# A nanobody against a chemoreceptor zinc-binding domain

The starting design was a 121-residue nanobody (VHH) set against the helices and an adjoining loop of a chemoreceptor zinc-binding domain-containing protein from unclassified Bacteroidota. All structures and binding changes here were computed, not measured.

Target sequence: MNIDFYLAKHKHLMWKIRLKAFLIGLKDMEEKQVVSHHDCDLGKWLDNFAMNEYKNIEELKKLEKLHIKMHNVVADIVRVKNENNMEEACKLYKMMKAYSDNIIALLDIVDNKLKQIG

Starting binder: EVQLVESGGGLVQPGGSLRLSCAASGSISTFNIMAWYRQAPGKGRELVAGIIGGAGPSYADSVKGRFTISRDNAKNTLYLQMNSLRPEDTAVYYCAFFVLTFQGPSDKDYWGQGTLVTVSS

Modelled complex:
């Protein structure tokens, strides 16, 4: 099963925009919506194919760990903002951006390695 | 560097209308979020309305049905049409444009200098 790495990176950018819009009050969001929407194509690909098919690619292990951390921090942002703790929500948003930067970098590395195999 | 310039503020009677403009020095199609904020004397800055790229506009509850946000990509201008104005709408109004990128350090927030709206008899 192939994944579209450009689309996966684009979906991460779209989540960053959605969270920014939520933080500034343009959109409402509930924690359950974040949890249910973060089981995306990347998560499914990692769980169902990549970790079994490409066990020796270290960057996939790092990507899986960061993807889990990203999912958790996004849920935390929504929860603490809805609890009216804007200061903590902004701190977590900065952390989320750092995870997103690392995930995007790892997606590029994995994309290149998979092209070399295929 | 993008510069934002608001205009259209002034003194208006309750029930009146004003149209605010925010002219940008660059193409507004490159911004992910464009918004109007306001700050009344002695209060914090609050969101009034915004446009998320690829989605329709959103409004604060206090202005729904009275205010309309829109944009003109050809003129690189964001607008706020304010109808049925009330004394509590008195504030300095700011436009804000947000750029979000794949790389977080390249994200930018741009703010105008503000335009005063006074609603008074």
């Amino acid at each position: 099963m192939n994944i579209d790495f450009y689309l996966a990176k684009h979906k991460h950018l779209m989540w960053k925009i959605r969270l920014k819009a939520f933080l500034i009050g343009l959109k409402d969001m509930e924690e359950k919506q974040v949890v249910s929407h973060h089981d995306c194509d990347l998560g499914k690909w990692l769980d169902n194919f990549a970790m079994n098919e490409y066990k020796n690619i270290e960057e996939l292990k790092k990507l899986e760990k960061l993807h889990i951390k990203m999912h958790n921090v996004v849920a935390d942002i929504v929860r603490v903002k809805n609890e009216n703790n804007m200061e903590e929500a902004c701190k977590l948003y900065k952390m989320m951006k750092a995870y997103s930067d690392n995930i995007i970098a790892l997606l590029d590395i994995v994309d290149n390695k998979l092209k070399q195999i295929g | 560097e993008v510069q934002l310039v608001e205009s259209g503020g002034g003194l208006v009677q309750p029930g009146g209308s004003l149209r605010l403009s925010c002219a940008a020095s660059g193409s507004i199609s490159t911004f992910n979020i464009m918004a109007w904020y306001r700050q009344a004397p002695g209060k914090g800055r609050e969101l009034v309305a915004g446009i998320i790229g690829g989605a329709g506009p959103s409004y604060a509850d206090s202005v729904k049905g009275r205010f309309t946000i829109s944009r003109d990509n050809a003129k690189n201008t964001l607008y706020l049409q304010m109808n049925s104005l009330r004394p509590e709408d008195t504030a300095v109004y700011y436009c804000a444009f947000f750029v979000l990128t794949f790389q977080g350090p390249s994200d930018k927030d741009y703010w105008g200098q503000g335009t005063l709206v006074t609603v008074s008899s």

Numbering runs sequentially along each chain, with no antibody scheme. The binder's CDR3 laid F98, L100 and F102 along the target's helical surface from K9 to I24, while its D107 and D109 paired with target lysines. CDR1 sat over target I17, K20 and A21, and CDR2 and framework L47 covered the target's G25–K27 loop.

## 1. I33Y, T101D, P105T

The verdict on I33Y, T101D and P105T was much poorer predicted binding. The variant had no reliable placement, so its contacts could not explain the loss. Binder I33 had nestled against target I17, K20 and A21, where tyrosine may have been too bulky.

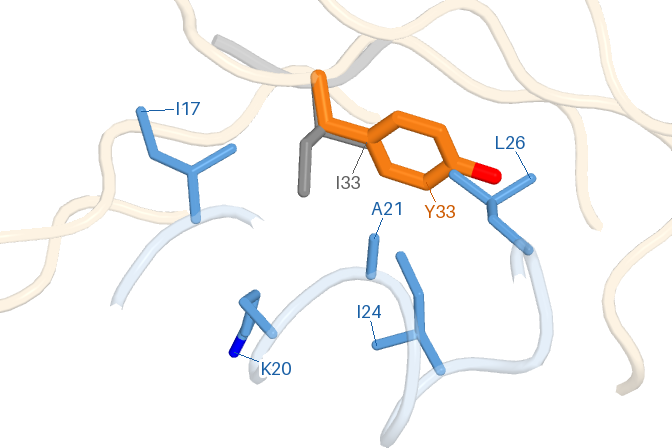
I33Y overlaid on the earlier pose near target I17, K20 and A21, with the old side chain gray, the new one orange and target residues blue. Each close-up shows one of several predicted models, with close polar atoms joined by dashes; some don't hold up in repeat predictions, and the text doesn't count them.

## 2. G50E, F102Y, Q103P

The modelled effect of G50E, F102Y and Q103P was strongly unfavorable, and no convincing complex emerged. Possible causes included a charge beside target L26, a hydroxyl near the hydrophobic target L13 and I104, and a proline constraining CDR3.

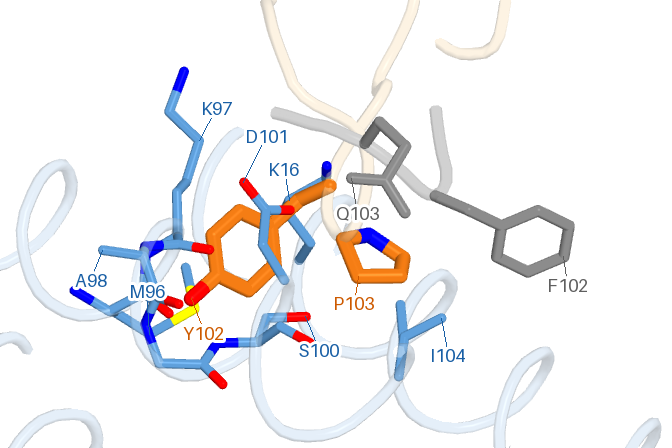
F102Y and Q103P overlaid on the earlier pose near target K16, D101 and I104.

## 3. F102I

F102I computed as better for binding than the start, and became the current lead. Isoleucine kept the ring's packing against target H10, L13 and I104, although K9 dropped away. This patch apparently suited a compact, branched hydrocarbon better than an aromatic ring.

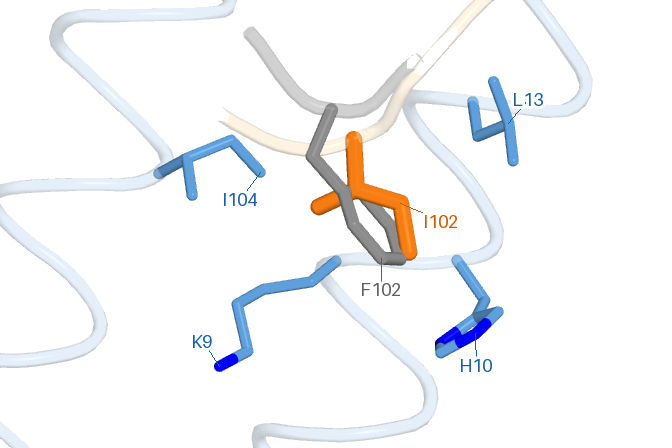
F102I beside target K9, H10, L13 and I104.

## 4. G50P, S58V, I102E, D109E

With G50P, S58V, I102E and D109E, the binder was expected to bind far less tightly than the current lead. Its position was uncertain. Glutamate at binder 102 would put a charge against target L13 and I104, and valine lacked the hydroxyl that probably linked binder S58 to the backbone of target L26.

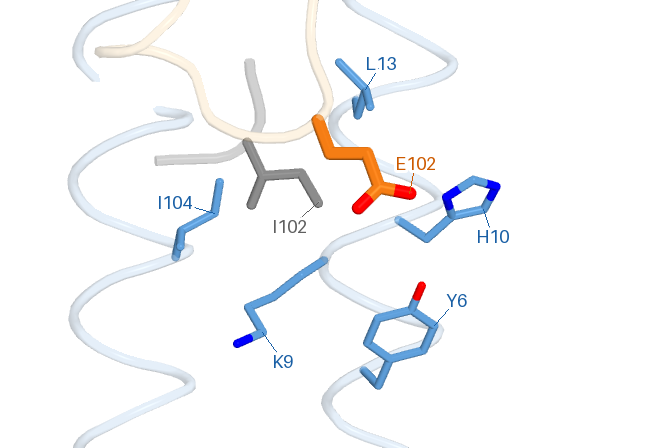
I102E beside target H10, L13 and I104.

## 5. I52L, G56D, T101S, G104S

Following I52L, G56D, T101S and G104S, predicted binding improved, and all four were carried forward. Binder D56 made a salt bridge to target K27, where glycine had made no lasting contact. Binder G104 had by then only grazed target D101, whereas serine hydrogen-bonded to target D101 and K16 and packed against K97.

Binder L52 kept target A21 and K27 but lost L26, and binder S101 retained the backbone hydrogen bond to target K16. The new polar contacts plausibly drove the gain, though no edit was isolated.

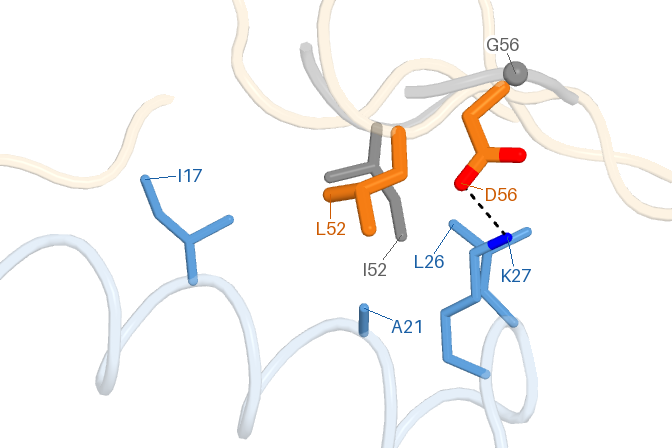
I52L and G56D beside target A21, L26 and K27.

## 6. I33N

The binder carrying I33N fell far short of the current lead in predicted binding, and could not be placed with confidence. Isoleucine had packed against target K20, A21 and I24. A polar amide was probably a poor partner for that largely hydrocarbon surface.

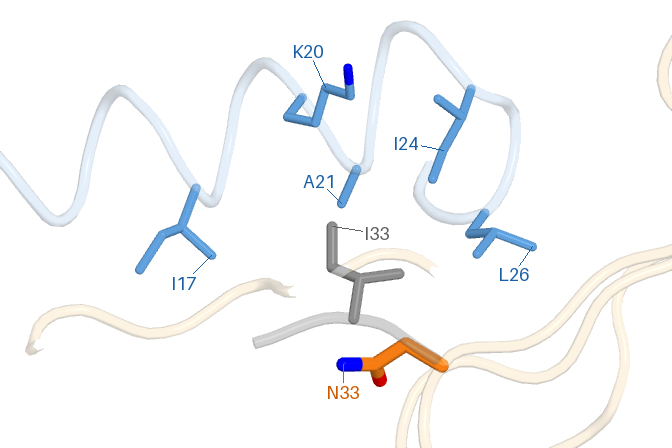
I33N beside target K20, A21 and I24.

## 7. L100V

On balance, L100V left predicted binding about the same and was not kept. Valine preserved leucine's packing against target I17 and K20 and added K16. That lysine gained a hydrogen bond to the binder's I102 backbone but lost its polar links to binder S104 and D107, perhaps an even trade.

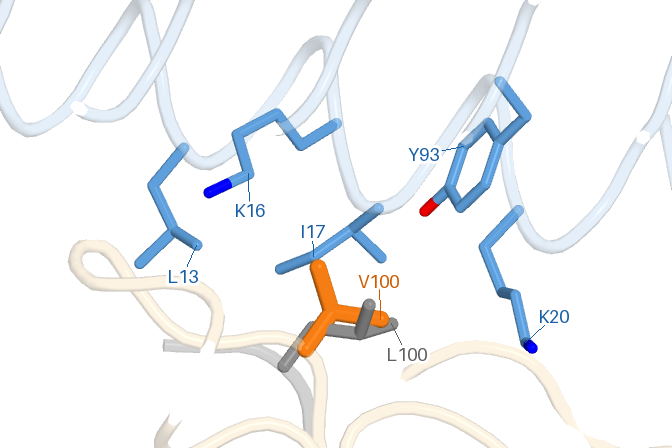
L100V beside target K16, I17 and K20.

## 8. P105S, S106G, D109E

The computed effect of P105S, S106G and D109E was favorable, making this variant the current lead. Binder E109 bridged to target K20 as aspartate had, and neither S105 nor G106 steadily engaged the target. The contacts did not explain the gain.

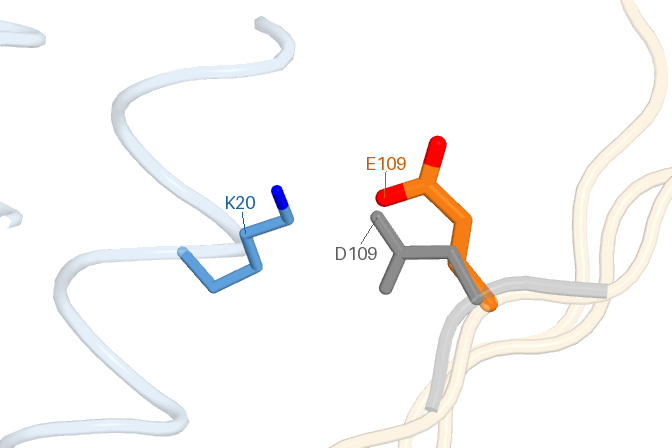
D109E beside target K20.

## 9. G50N, S104Y, D107G

Against the current lead, G50N, S104Y and D107G computed as strongly negative for binding, with no dependable pose. Glycine removed the binder carboxylate that had paired with target K16 and K97, and tyrosine may not have fitted where serine had bonded to target D101.

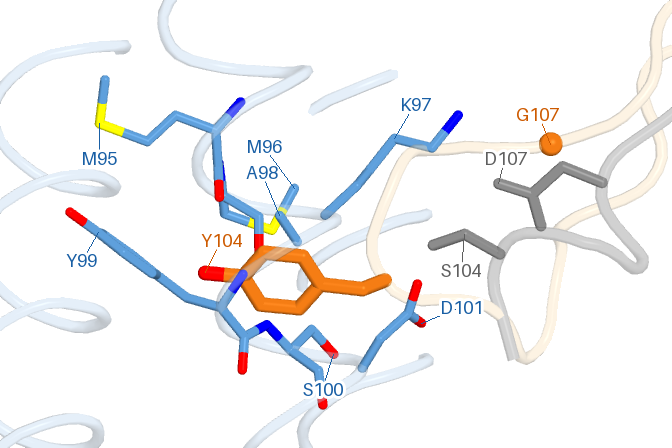
S104Y and D107G overlaid on the earlier pose near target K97, S100 and D101.

## 10. A55T, L100F, S101G

The binder with A55T, L100F and S101G was predicted to bind more tightly, and took over as the current lead. Its F100 covered target K16 as well as I17 and K20, its G101 kept the backbone bond to target K16, and its T55 made no steady contact.

Nearby, binder Q103 gained a hydrogen bond to the backbone of target D101, while binder S104 lost its bond to target K16. A broad ring lying on the lysine stems and a more pliable glycine may both have helped.

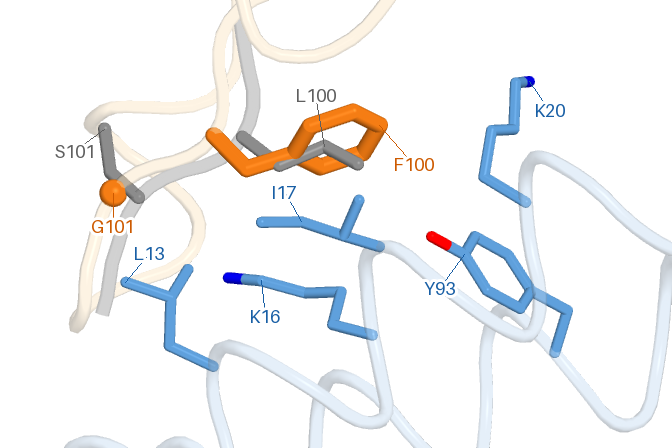
L100F and S101G beside target K16, I17 and K20.

## 11. I51M, L52P, I102P, D107M

After I51M, L52P, I102P and D107M, modelled binding was severely impaired and the pose was unresolved. Prolines replaced packing residues in CDR2 and CDR3 and may have distorted both loops. Methionine also could not reproduce the salt bridges to target K16 and K97.

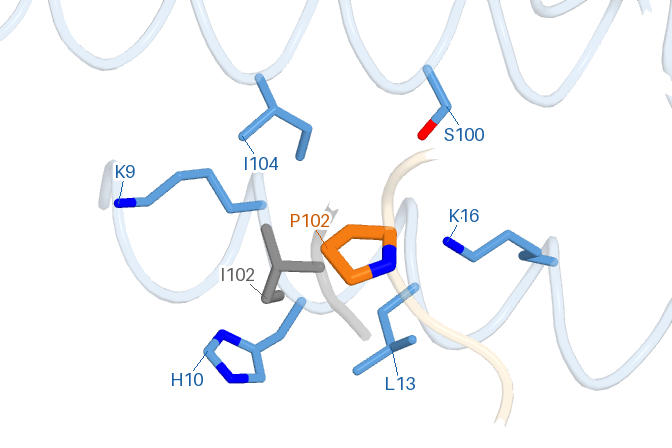
I102P overlaid on the earlier pose near target H10, L13 and I104.

## 12. G50W, S58M, F100R, I102F

Carrying G50W, S58M, F100R and I102F, the binder greatly underperformed the current lead in predicted binding and found no clear seat. Arginine would bring positive charge toward target K16 and K20, and I102F reversed an earlier gain, though the CDR2 edits could also have contributed.

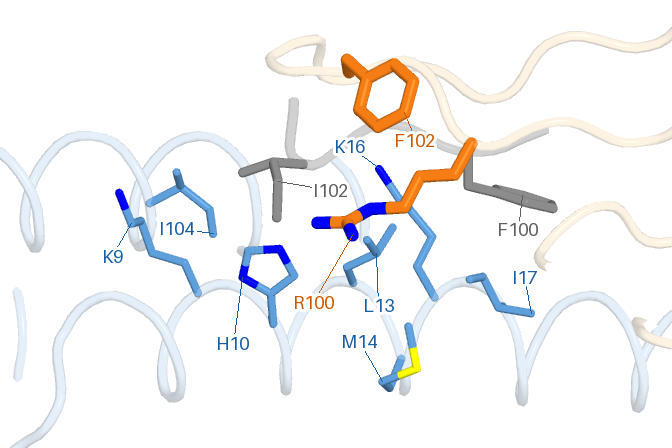
I102F and F100R overlaid on the earlier pose near target L13, K16, I17 and I104.

## 13. G50R, S58A, F100M

The upshot of G50R, S58A and F100M was much weaker predicted binding. Binder R50 lay against target K27, suggesting charge repulsion, and binder A58 lost serine's hydrogen bonds to target L26 and K27. Methionine kept the ring's packing partners, so suspicion fell mainly on CDR2.

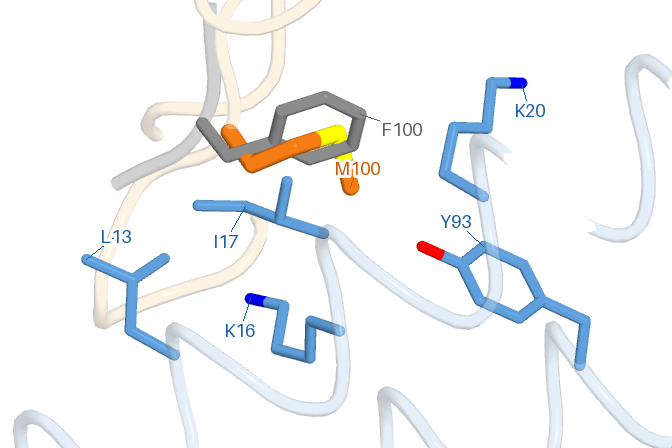
F100M beside target K16, I17 and K20.

## 14. S58D

The predicted effect of S58D was roughly neutral, and serine stayed. Aspartate exchanged the contacts with target L26 and the hydrogen bond to K27 for a salt bridge to that lysine. Either way of holding the target loop seemed to serve about equally.

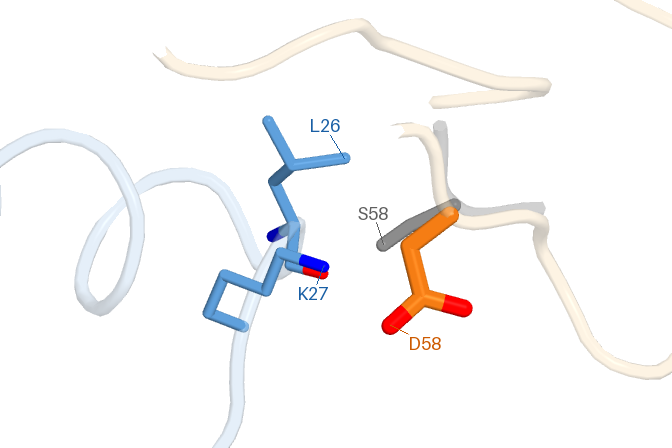
S58D beside target L26 and K27.

## 15. N32L, I33Y, D107N

N32L, I33Y and D107N computed as far worse for binding than the current lead. The binder adopted a different pose: its residue 32 moved from target I17 to A21, L26 and K27, while its Y33 settled on target I17. Neutral binder N107 lost hold of target K16 and K97, which may have encouraged the shift.

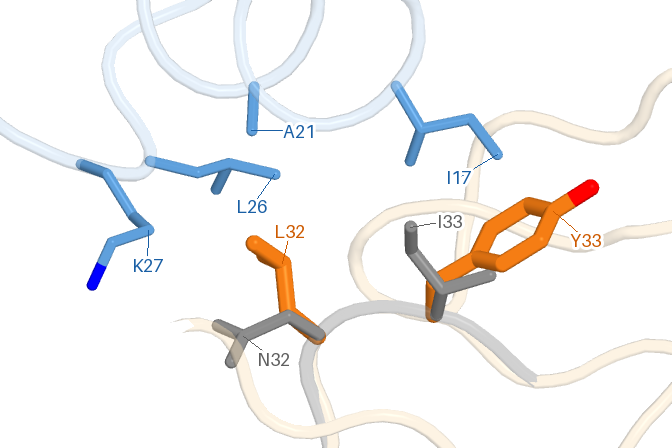
I33Y and N32L near target I17, A21, L26 and K27, with the old binder overlaid on the new pose.

## 16. G50L, I51Y, S58A

With G50L, I51Y and S58A, the binder was expected to bind less tightly than the current lead. Its L50 reached target A21, I24 and K27, but its Y51 made no lasting contact and its A58 gave up serine's hydrogen bonds. Binder L47 and L52 lost target G25 and A21 respectively, so the added bulk may have displaced existing packing.

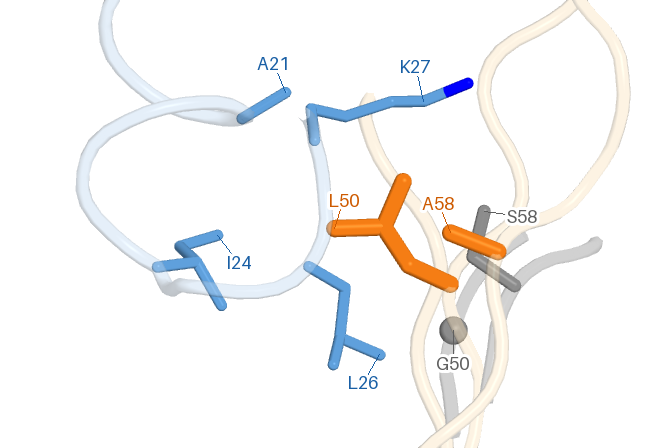
S58A and G50L beside target A21, I24, L26 and K27.

## 17. I33W, G50W, I51M

Following I33W, G50W and I51M, predicted binding dropped sharply, leaving no trustworthy pose. Binder I33 had rested on target K20 and A21, and binder G50 had just brushed target L26. There was probably too little room there for tryptophans.

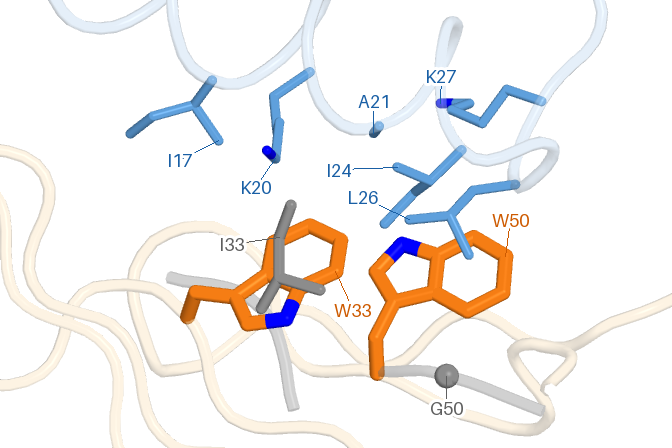
I33W and G50W beside target K20, A21, I24 and L26.

## 18. S58G, F98L, Q103H, S104T

The binder carrying S58G, F98L, Q103H and S104T roughly matched the current lead in modelled binding and was not adopted. Its L98 still packed against target K20, and its T104 kept the hydrogen bonds to target D101. Binder 103 switched from target D101 to I104. Glycine lost serine's bonds to the target loop, perhaps offset by a new backbone bond from binder P57 to target K27.

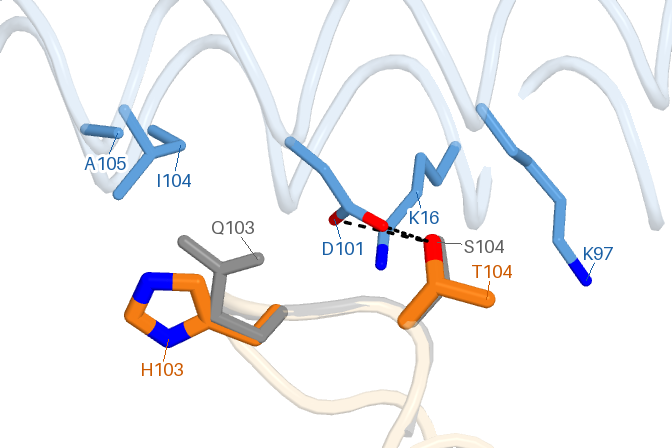
S104T and Q103H beside target K97, D101 and I104.

## 19. S104P

The result for S104P was much poorer predicted binding. Proline still touched target D101 but made no hydrogen bonds to it, and binder Q103 lost that residue too. With neither a hydroxyl nor a backbone NH, proline probably could not satisfy the carboxylate as serine and threonine had.

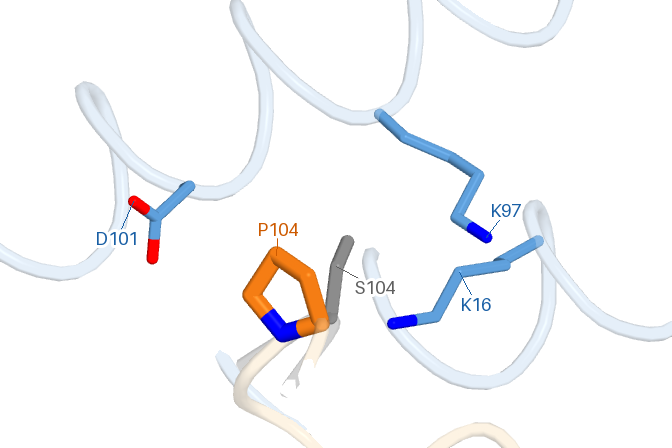
S104P beside target K16, K97 and D101.

## The final design

The best design was variant 10, with far better predicted binding than the start and a confidently modelled interface. It carried I52L, A55T, G56D, L100F, T101G, F102I, G104S, P105S, S106G and D109E.

Final binder: EVQLVESGGGLVQPGGSLRLSCAASGSISTFNIMAWYRQAPGKGRELVAGILGGTDPSYADSVKGRFTISRDNAKNTLYLQMNSLRPEDTAVYYCAFFVFGIQSSGDKEYWGQGTLVTVSS

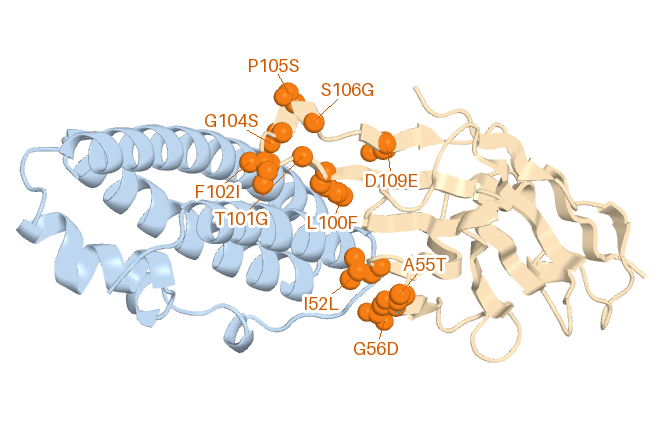
The final complex, with the target pale blue, the binder pale orange and side chains that differ from the start as orange spheres.

## What this target wants

Along the target's helices, the predictions favored hydrophobic side chains of the appropriate size: isoleucine at binder 33 against target K20 and A21, and isoleucine over phenylalanine at binder 102 against target L13 and I104. Binder 98 and 100 were more tolerant, accepting phenylalanine or a smaller aliphatic residue.

Around that core, they favored acidic residues facing lysines, with binder D56 at target K27 and binder D107 at target K16 and K97. Serine or threonine at binder 104 suited target D101, while serine or aspartate at binder 58 served the target loop, alongside packing from binder L47 and L52.

The clearest edits to avoid were I33N and S104P, each predicted to be very damaging alone. Variants that replaced binder G50 or D107, or put an aromatic at binder 33, also always fared worse. Those edits never came singly, so avoiding them is a more tentative lesson.